The target is a NarL/FixJ family DNA-binding response regulator from Sphingomonas, or possibly one domain of it: MTELTLKGCSILVVEDEYLLAEELSAALAAESVQVVGPAATVEQGTAFLRDTPRLNGAILDVNLRGEPVFDLADMLAEQGVPFMFTTGYDASIIPDRFTHVARYEKPLRMSQIIKTMGQLSYDMKV

The starting binder is a nanobody of 119 residues: EVQLLESGGGLVQPGGSLRLSCAASGRPIGIYTLAWFRQAPGKERELVSEIDIIDETKYADSVKGRFTISRDNSKNTLYLQMNSLKPEDTAVYYCNALRAVGIRVSEYWGQGTLVTVSS

Predicted starting complex, target first:
């Protein structure tokens, strides 16, 4: 990946498993990303979205306890912020409107997450 | 937007090999899911092979083991290596690039290159 880096990007992480949220945050920070969150709930994620006017991307756990993450995904889509999903081992039904959104099954490979976010955020880094 | 130009088609005997190229310009190919489609006379366009943004590949059952999709980001080019060609592989082959950001999907097609496999 020659020109697709995350350096200087702000990426929202929505994940309620503490150790995984820290691992994602550390992997992103190692790429000089400003990690927004991590948020453990849709409410927290929504608040971060409102408070971060130059968000370059988001990583959303579809297996979040409580409310489905898809309302937050709709808000991100409306604002033109690219995002990807992570999924657990349990089968999760992702709405058809997100059929083309990148999704990765846990356990996560951090290098693939970083590569994917860099590619998704390409137009945001101009 | 990305522009796609296929090349490498031609006439080849059964059992032969051919390599198709799809040169891209305007945007880096690494941000797209890339694919080869083909359309034989009188048939619908069908997916032949796909390579996603993390280099994971898929193949139609009819070409598995014979065709190999690859890309070279430094040359901004997608390839299809076609081995052990059969008359049923005769078709116009199209390069396809798809980028999805949230629910926004952009899709781009080349003009196609003809592959004829006949004795």
């Amino acid at each position: 990946m020659t020109e697709l880096t995350l350096k200087g990007c702000s990426i929202l992480v929505v994940e309620d498993e503490y150790l995984l949220a820290e691992e994602l945050s550390a992997a992103l920070a190692a790429e000089s990303v400003q990690v927004v969150g991590p948020a453990a709930t849709v409410e927290q994620g929504t608040a971060f979205l409102r408070d971060t006017p130059r968000l370059n991307g988001a990583i959303l756990d579809v297996n979040l306890r409580g409310e489905p993450v898809f309302d937050l995904a709709d808000m991100l889509a409306e604002q033109g912020v690219p995002f990807m999903f992570t999924t657990g081992y349990d089968a999760s039904i992702i709405p058809d409107r997100f059929t083309h959104v990148a999704r990765y099954e846990k356990p996560l490979r951090m290098s693939q997450i970083i590569k994917t976010m860099g590619q998704l955020s390409y137009d945001m880094k101009v | 937007e990305v522009q796609l130009l296929e090349s490498g088609g031609g006439l080849v005997q059964p059992g032969g090999s051919l390599r198709l190229s799809c040169a891209a310009s305007g945007r880096p190919i690494g941000i797209y899911t890339l694919a080869w489609f083909r359309q034989a006379p009188g048939k619908e366009r069908e997916l032949v092979s796909e390579i996603d943004i993390i280099d994971e590949t898929k193949y139609a059952d009819s070409v598995k083991g014979r065709f190999t999709i690859s890309r070279d980001n430094s040359k901004n080019t997608l390839y299809l290596q076609m081995n052990s060609l059969k008359p049923e592989d005769t078709a116009v082959y199209y390069c396809n690039a798809l980028r999805a950001v949230g629910i926004r999907v952009s899709e781009y097609w080349g003009q196609g290159t003809l592959v004829t496999v006949s004795s």

Both chains are numbered sequentially, without an antibody numbering scheme. Nothing here has been assayed; all structures and effects on binding are computed.

The site includes a helical stretch of the target bearing Lys115, Gln119, Tyr122 and Asp123, together with nearby loops and strands. The binder's CDR1 lies against Leu4, Gln119 and Tyr122, and its CDR2 meets Tyr104, Lys115 and Gln119. CDR3 reaches across to the target's Pro82, Arg97, Phe98 and His100. Arg27 in CDR1 and Arg99 in CDR3 both form salt bridges with the target's Asp123.

Following Ile103Thr/Arg104Thr in CDR3, predicted binding is reduced. The binder's Ile103 rests against the target's Arg97 and Phe98, while its Arg104 makes no lasting contact. The variant cannot be placed reliably on the target. Threonine offers Phe98 less nonpolar surface than isoleucine does, which is a plausible cause, although the lost charge at 104 may also matter.

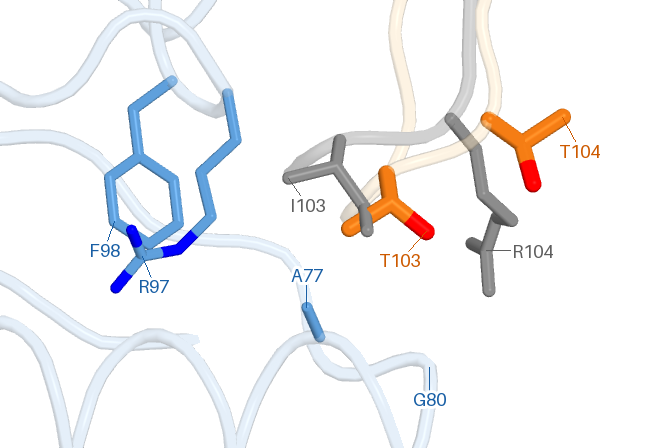
Ile103Thr/Arg104Thr is laid onto the parent pose near target Ala77, Arg97 and Phe98, with old side chains gray, new ones orange and target residues blue. Here and below, any dashes link polar atoms that lie close in one sampled model; the description keeps to bonds found in a majority of the models.

With Gly102Phe in place, the target is predicted to be engaged less well than by the parent sequence. This CDR3 glycine only grazes the target's Phe83 and Val101, and the phenylalanine variant has no dependable binding mode. The loop probably runs too close to the target here to admit a ring.

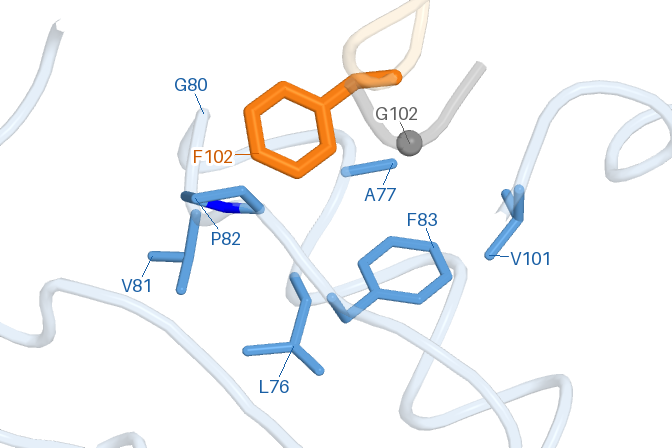
Gly102Phe is shown with target Val81, Pro82, Phe83 and Val101.

When Gly102Ser/Glu107Asp is applied, modelled binding strengthens, and the variant becomes the parent sequence. Ser102 sits against the target's Phe83, which glycine merely brushed, while the binder's Ile103 gives up its contact with Arg97. Neither acid at binder position 107 holds a steady contact. A small side chain filling a tight gap is the likelier source of the gain, but the two substitutions are not tested separately.

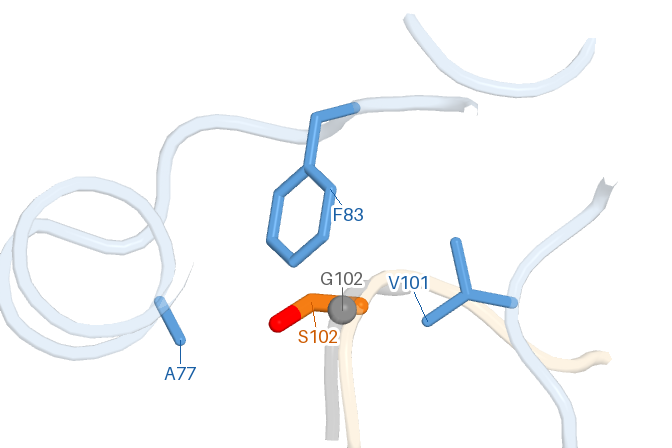
Gly102Ser is shown with target Ala77, Phe83 and Val101.

The Ile31Thr/Ile103Trp variant is expected to bind far less strongly than the parent sequence. In the parent, CDR1's Ile31 lies on the target's Gln119 and Tyr122, and Ile103 on its Ala77 and Phe98. No convincing complex emerges after the change. Threonine may weaken the first nonpolar patch and tryptophan may overfill the second; either could account for the loss.

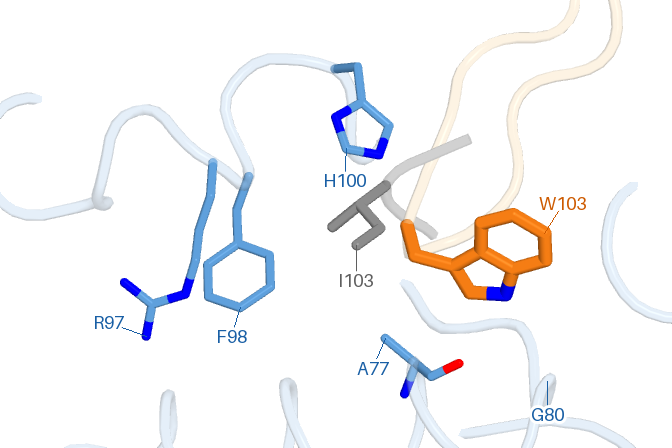
Ile103Trp is shown with target Ala77, Arg97, Phe98 and His100.

Following Gly30Phe/Ile54Phe, predicted binding is enhanced, and both substitutions are carried forward. In CDR1, Gly30 offers only a backbone hydrogen bond to the target's Gln119, whereas Phe30 spreads over Met1, Thr2, Glu3, Leu4 and Tyr122. In CDR2, Phe54 keeps the isoleucine's contact with the target's Tyr104 and adds Gln112 and Lys115. Flat rings suit such surfaces, since they can cover both nonpolar residues and the methylene groups of long polar side chains.

The neighbouring binder residues adjust. Ile31 exchanges its packing on Gln119 for a backbone hydrogen bond, Ile53 shifts its backbone bond from Gln119 to Lys115 and also leans on that lysine, and Arg27 leaves Tyr122. The gain belongs to the pair and cannot be apportioned.

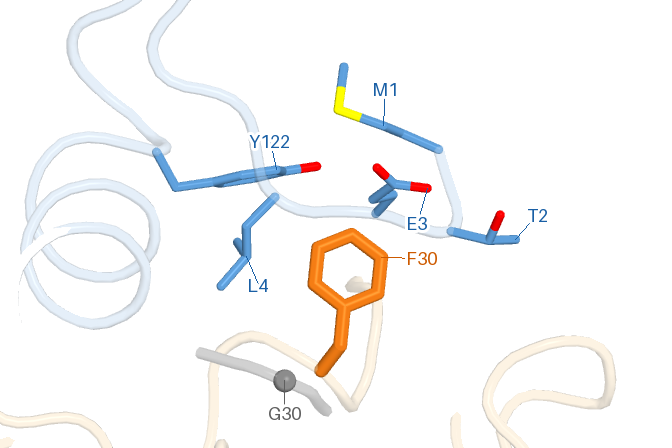
Gly30Phe is shown with target Met1, Thr2, Glu3, Leu4 and Tyr122.

With Arg99Thr/Ser102Arg in place, computed engagement is much poorer than in the parent sequence. The binder's Arg99 pairs with the target's Asp123 and hydrogen bonds to the backbone of Gln119. In the current parent, Ser102 also makes hydrogen bonds, to the target backbone at Val81 and Phe83. The variant finds no settled position. Threonine cannot replace the salt bridge, and arginine is probably too large for the serine's place.

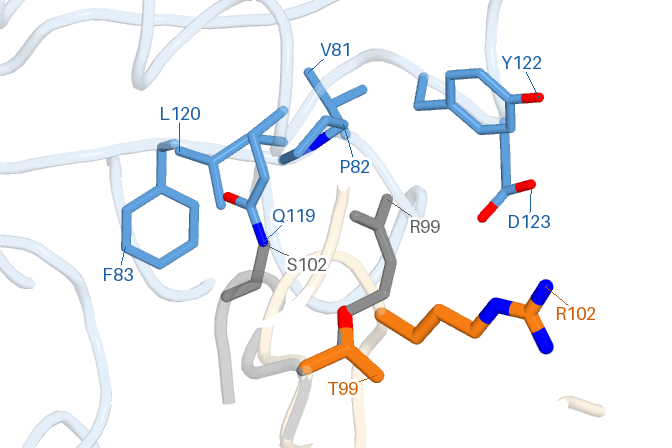
Arg99Thr/Ser102Arg is laid onto the parent pose near target Val81, Phe83, Gln119 and Asp123.

When Ser102Pro is applied alone, binding is predicted to weaken greatly, and the orientation of the binder becomes uncertain. Proline has neither a hydroxyl nor a backbone NH to donate to the target's Val81 and Phe83, and its ring restricts the loop's conformation. Modest size alone therefore seems insufficient at this position.

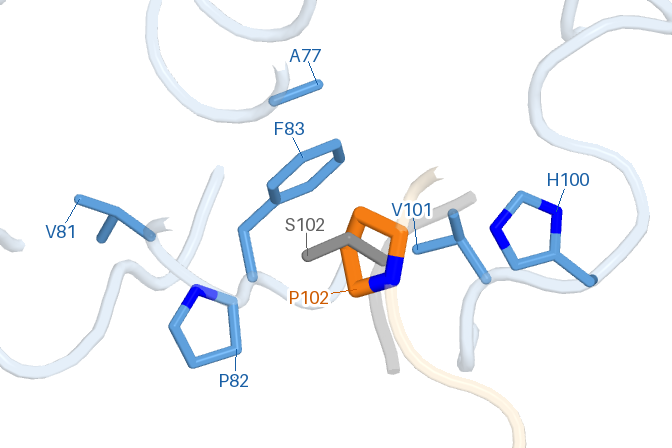
Ser102Pro is shown with target Val81, Pro82, Phe83 and Val101.

For the Phe30Asn/Phe54Thr variant, computed binding is far weaker than for the parent sequence. One ring covers the target's N-terminus and Tyr122, and the other its Tyr104, Gln112 and Lys115. With small polar groups in both places, no trustworthy complex is found. This suggests that the surface buried by the rings matters, without showing which ring matters more.

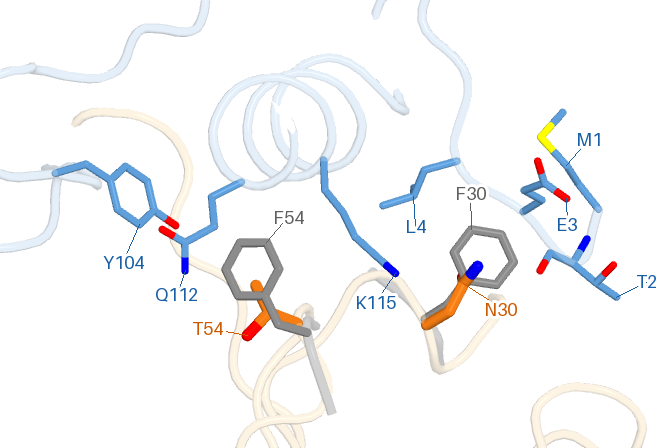
Phe30Asn/Phe54Thr is laid onto the parent pose near target Leu4, Tyr104, Gln112 and Lys115.

Following Arg99Ser, predicted binding is sharply reduced, and the binder is no longer placed with confidence. Serine is uncharged and much too short to reproduce the arginine's links to the target's Asp123 and Gln119 backbone. Because this substitution is made alone, it marks Arg99 as a likely anchor, for which the binder's Arg27 evidently cannot stand in.

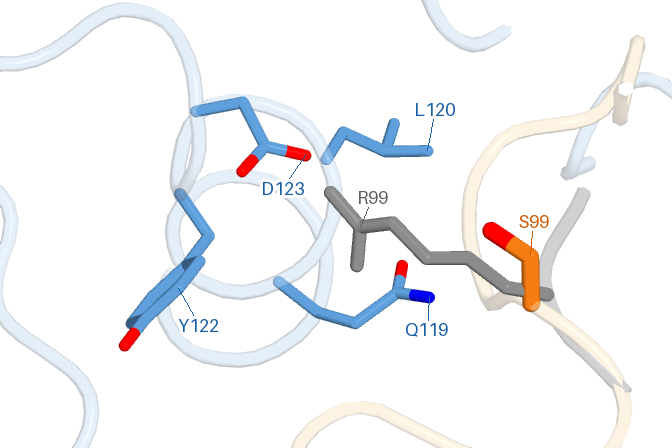
Arg99Ser is laid onto the parent pose near target Gln119, Leu120, Tyr122 and Asp123.

With Ala100Tyr in place, the target is predicted to be engaged better, and this variant becomes the parent sequence. The CDR3 alanine makes only glancing contact with the target's His100, Gln119 and Leu120. Tyrosine lies against His100, while the binder's Val105 loses its own contact with that histidine. An aromatic ring is a natural partner for an imidazole, and its broad face appears to outweigh the lost valine contact.

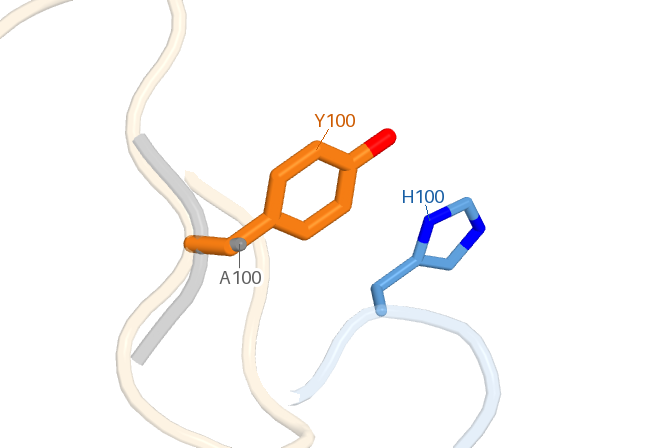
Ala100Tyr is shown with target His100.

When Phe54Leu is applied, modelled binding weakens. In this parent, Phe54 rests on the target's Gln112 and Lys115. Leucine keeps these contacts and reaches Tyr104 as well, but the binder's Ile53 loses its backbone hydrogen bond to Lys115. Touching more residues is thus no guarantee of a better fit, and the ring may hold CDR2 in a more favorable position.

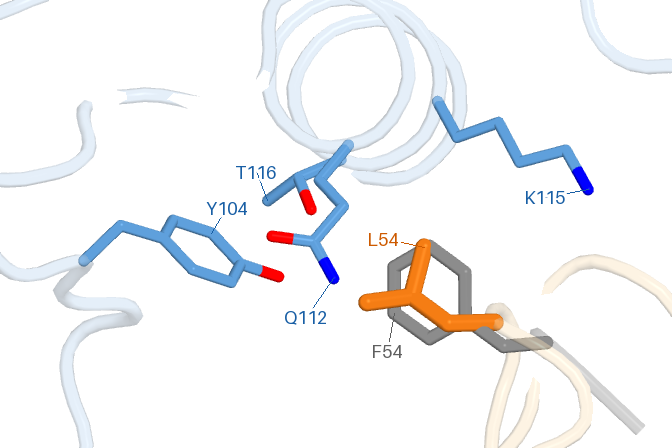
Phe54Leu is shown with target Tyr104, Gln112, Lys115 and Thr116.

The Ile53Glu/Tyr100Ile variant is expected to bind much less strongly than the parent sequence, and it yields no reliable arrangement of the two chains. In the parent, the binder's Ile53 lies on the target's Gln119 and makes the backbone bond to Lys115, while Tyr100 covers His100. Glutamate might seem suited to a nearby lysine, but it puts a charge where a nonpolar group was packed. Isoleucine at 100 gives up the aromatic face, and the two effects cannot be separated.

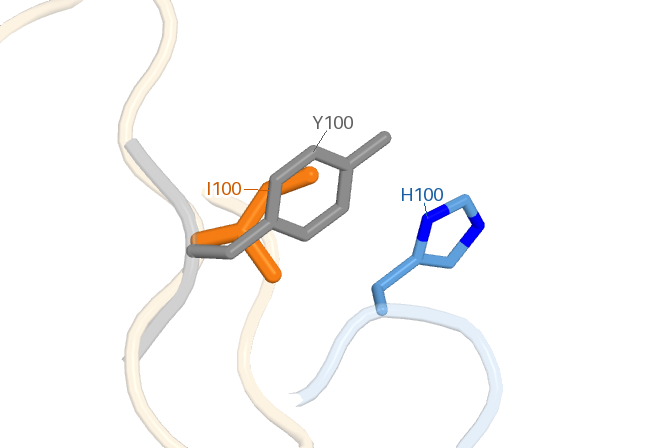
Tyr100Ile is laid onto the parent pose beside target His100.

Following Phe30Trp, predicted binding is reduced. Tryptophan retains the phenylalanine's contacts with the target's Glu3, Leu4 and Tyr122 but loses Thr2. The larger ring is accommodated, yet it seems to match this surface less closely, so added aromatic bulk brings no benefit here.

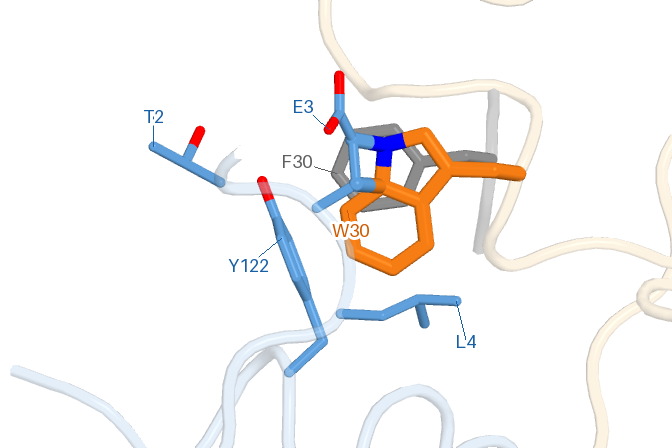
Phe30Trp is shown with target Thr2, Glu3, Leu4 and Tyr122.

With Ser102Pro/Ile103Leu in place, computed engagement is far worse than in the parent sequence. Ser102 normally touches the target's Phe83 and bonds to its backbone, with Ile103 alongside on Ala77 and Phe98; the variant has no well-defined binding mode. Proline alone was already very damaging in an earlier parent, so little can be concluded about leucine except that it offers no rescue.

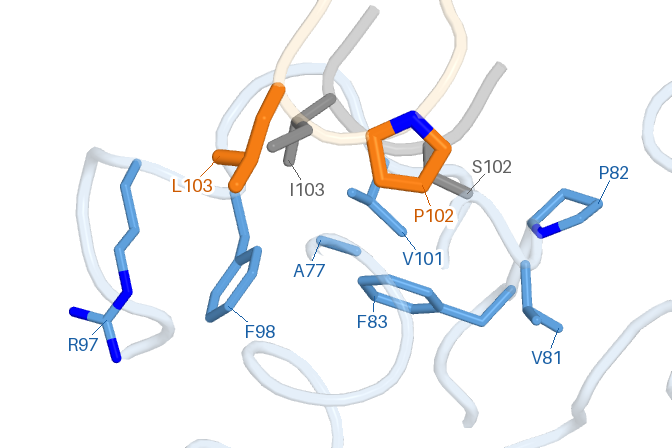
Ser102Pro/Ile103Leu is shown with target Ala77, Pro82, Phe83 and Phe98.

When Phe54Arg/Ser102Lys is applied, binding is predicted to weaken markedly, and no credible complex is obtained. Arginine replaces the ring on the target's Gln112 and Lys115, bringing like charges together. Lysine puts a long, charged chain where serine fits closely against the target's Phe83. Repulsion and crowding are both reasonable explanations.

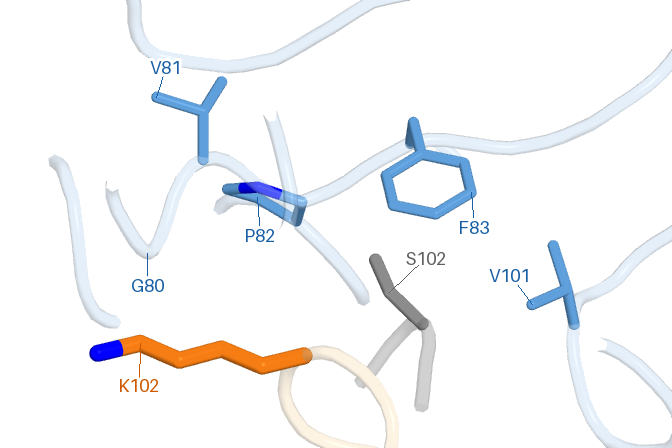
Ser102Lys is laid onto the parent pose near target Val81, Pro82, Phe83 and Val101.

For the Phe54Ile/Ser102Gly variant, modelled binding is far weaker than for the parent sequence, with no secure placement on the target. Both positions revert to their starting residues, removing the ring from the target's Gln112 and Lys115 and the hydroxyl from beside Phe83. This supports the value of Phe54 and Ser102 as a pair. The contacts do not fully explain so severe a loss, since the starting binder does dock with isoleucine and glycine here.

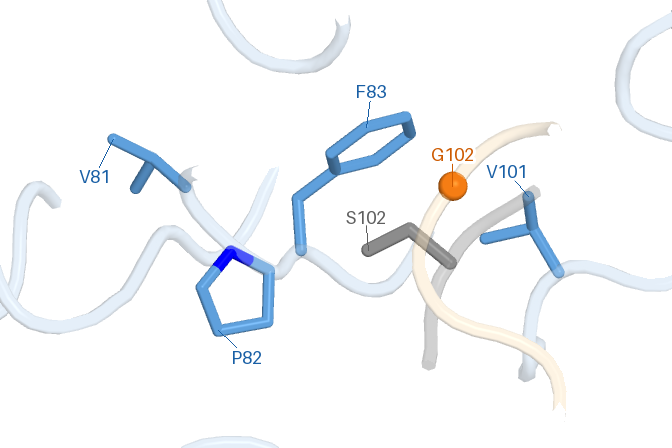
Ser102Gly is shown with target Val81, Pro82, Phe83 and Val101.

The best design overall carries Gly30Phe/Ile54Phe/Ala100Tyr/Gly102Ser/Glu107Asp. It is predicted to bind far better than the starting nanobody, although its modelled interface is only moderately certain.

Its sequence is: EVQLLESGGGLVQPGGSLRLSCAASGRPIFIYTLAWFRQAPGKERELVSEIDIFDETKYADSVKGRFTISRDNSKNTLYLQMNSLKPEDTAVYYCNALRYVSIRVSDYWGQGTLVTVSS

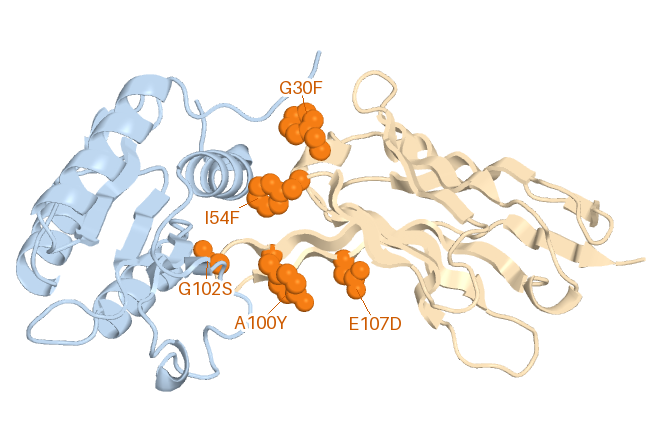
The whole final complex is shown with the target pale blue, the binder pale orange and the side chains that differ from the start as orange spheres.

For this target, the predictions favor aromatic cover around a few polar anchors. Arginine at binder position 99 ties CDR3 to the target's Asp123 and Gln119 backbone, with Arg27 sharing the aspartate. Serine at 102 supplies a small hydrogen-bonding group at the target's Phe83. Phenylalanine is preferred to tryptophan at 30, over the target's Leu4 and Tyr122, and to leucine at 54, over Gln112 and Lys115. Tyrosine at 100 suits the target's His100. The isoleucines at 31, 53 and 103, against the target's Tyr122, Gln119 and Phe98 respectively, are best retained, though each was changed only alongside another residue.

The predictions disfavor shortening Arg99, placing proline or a bulky side chain at 102, and exchanging the binder's nonpolar contact residues for polar or charged ones.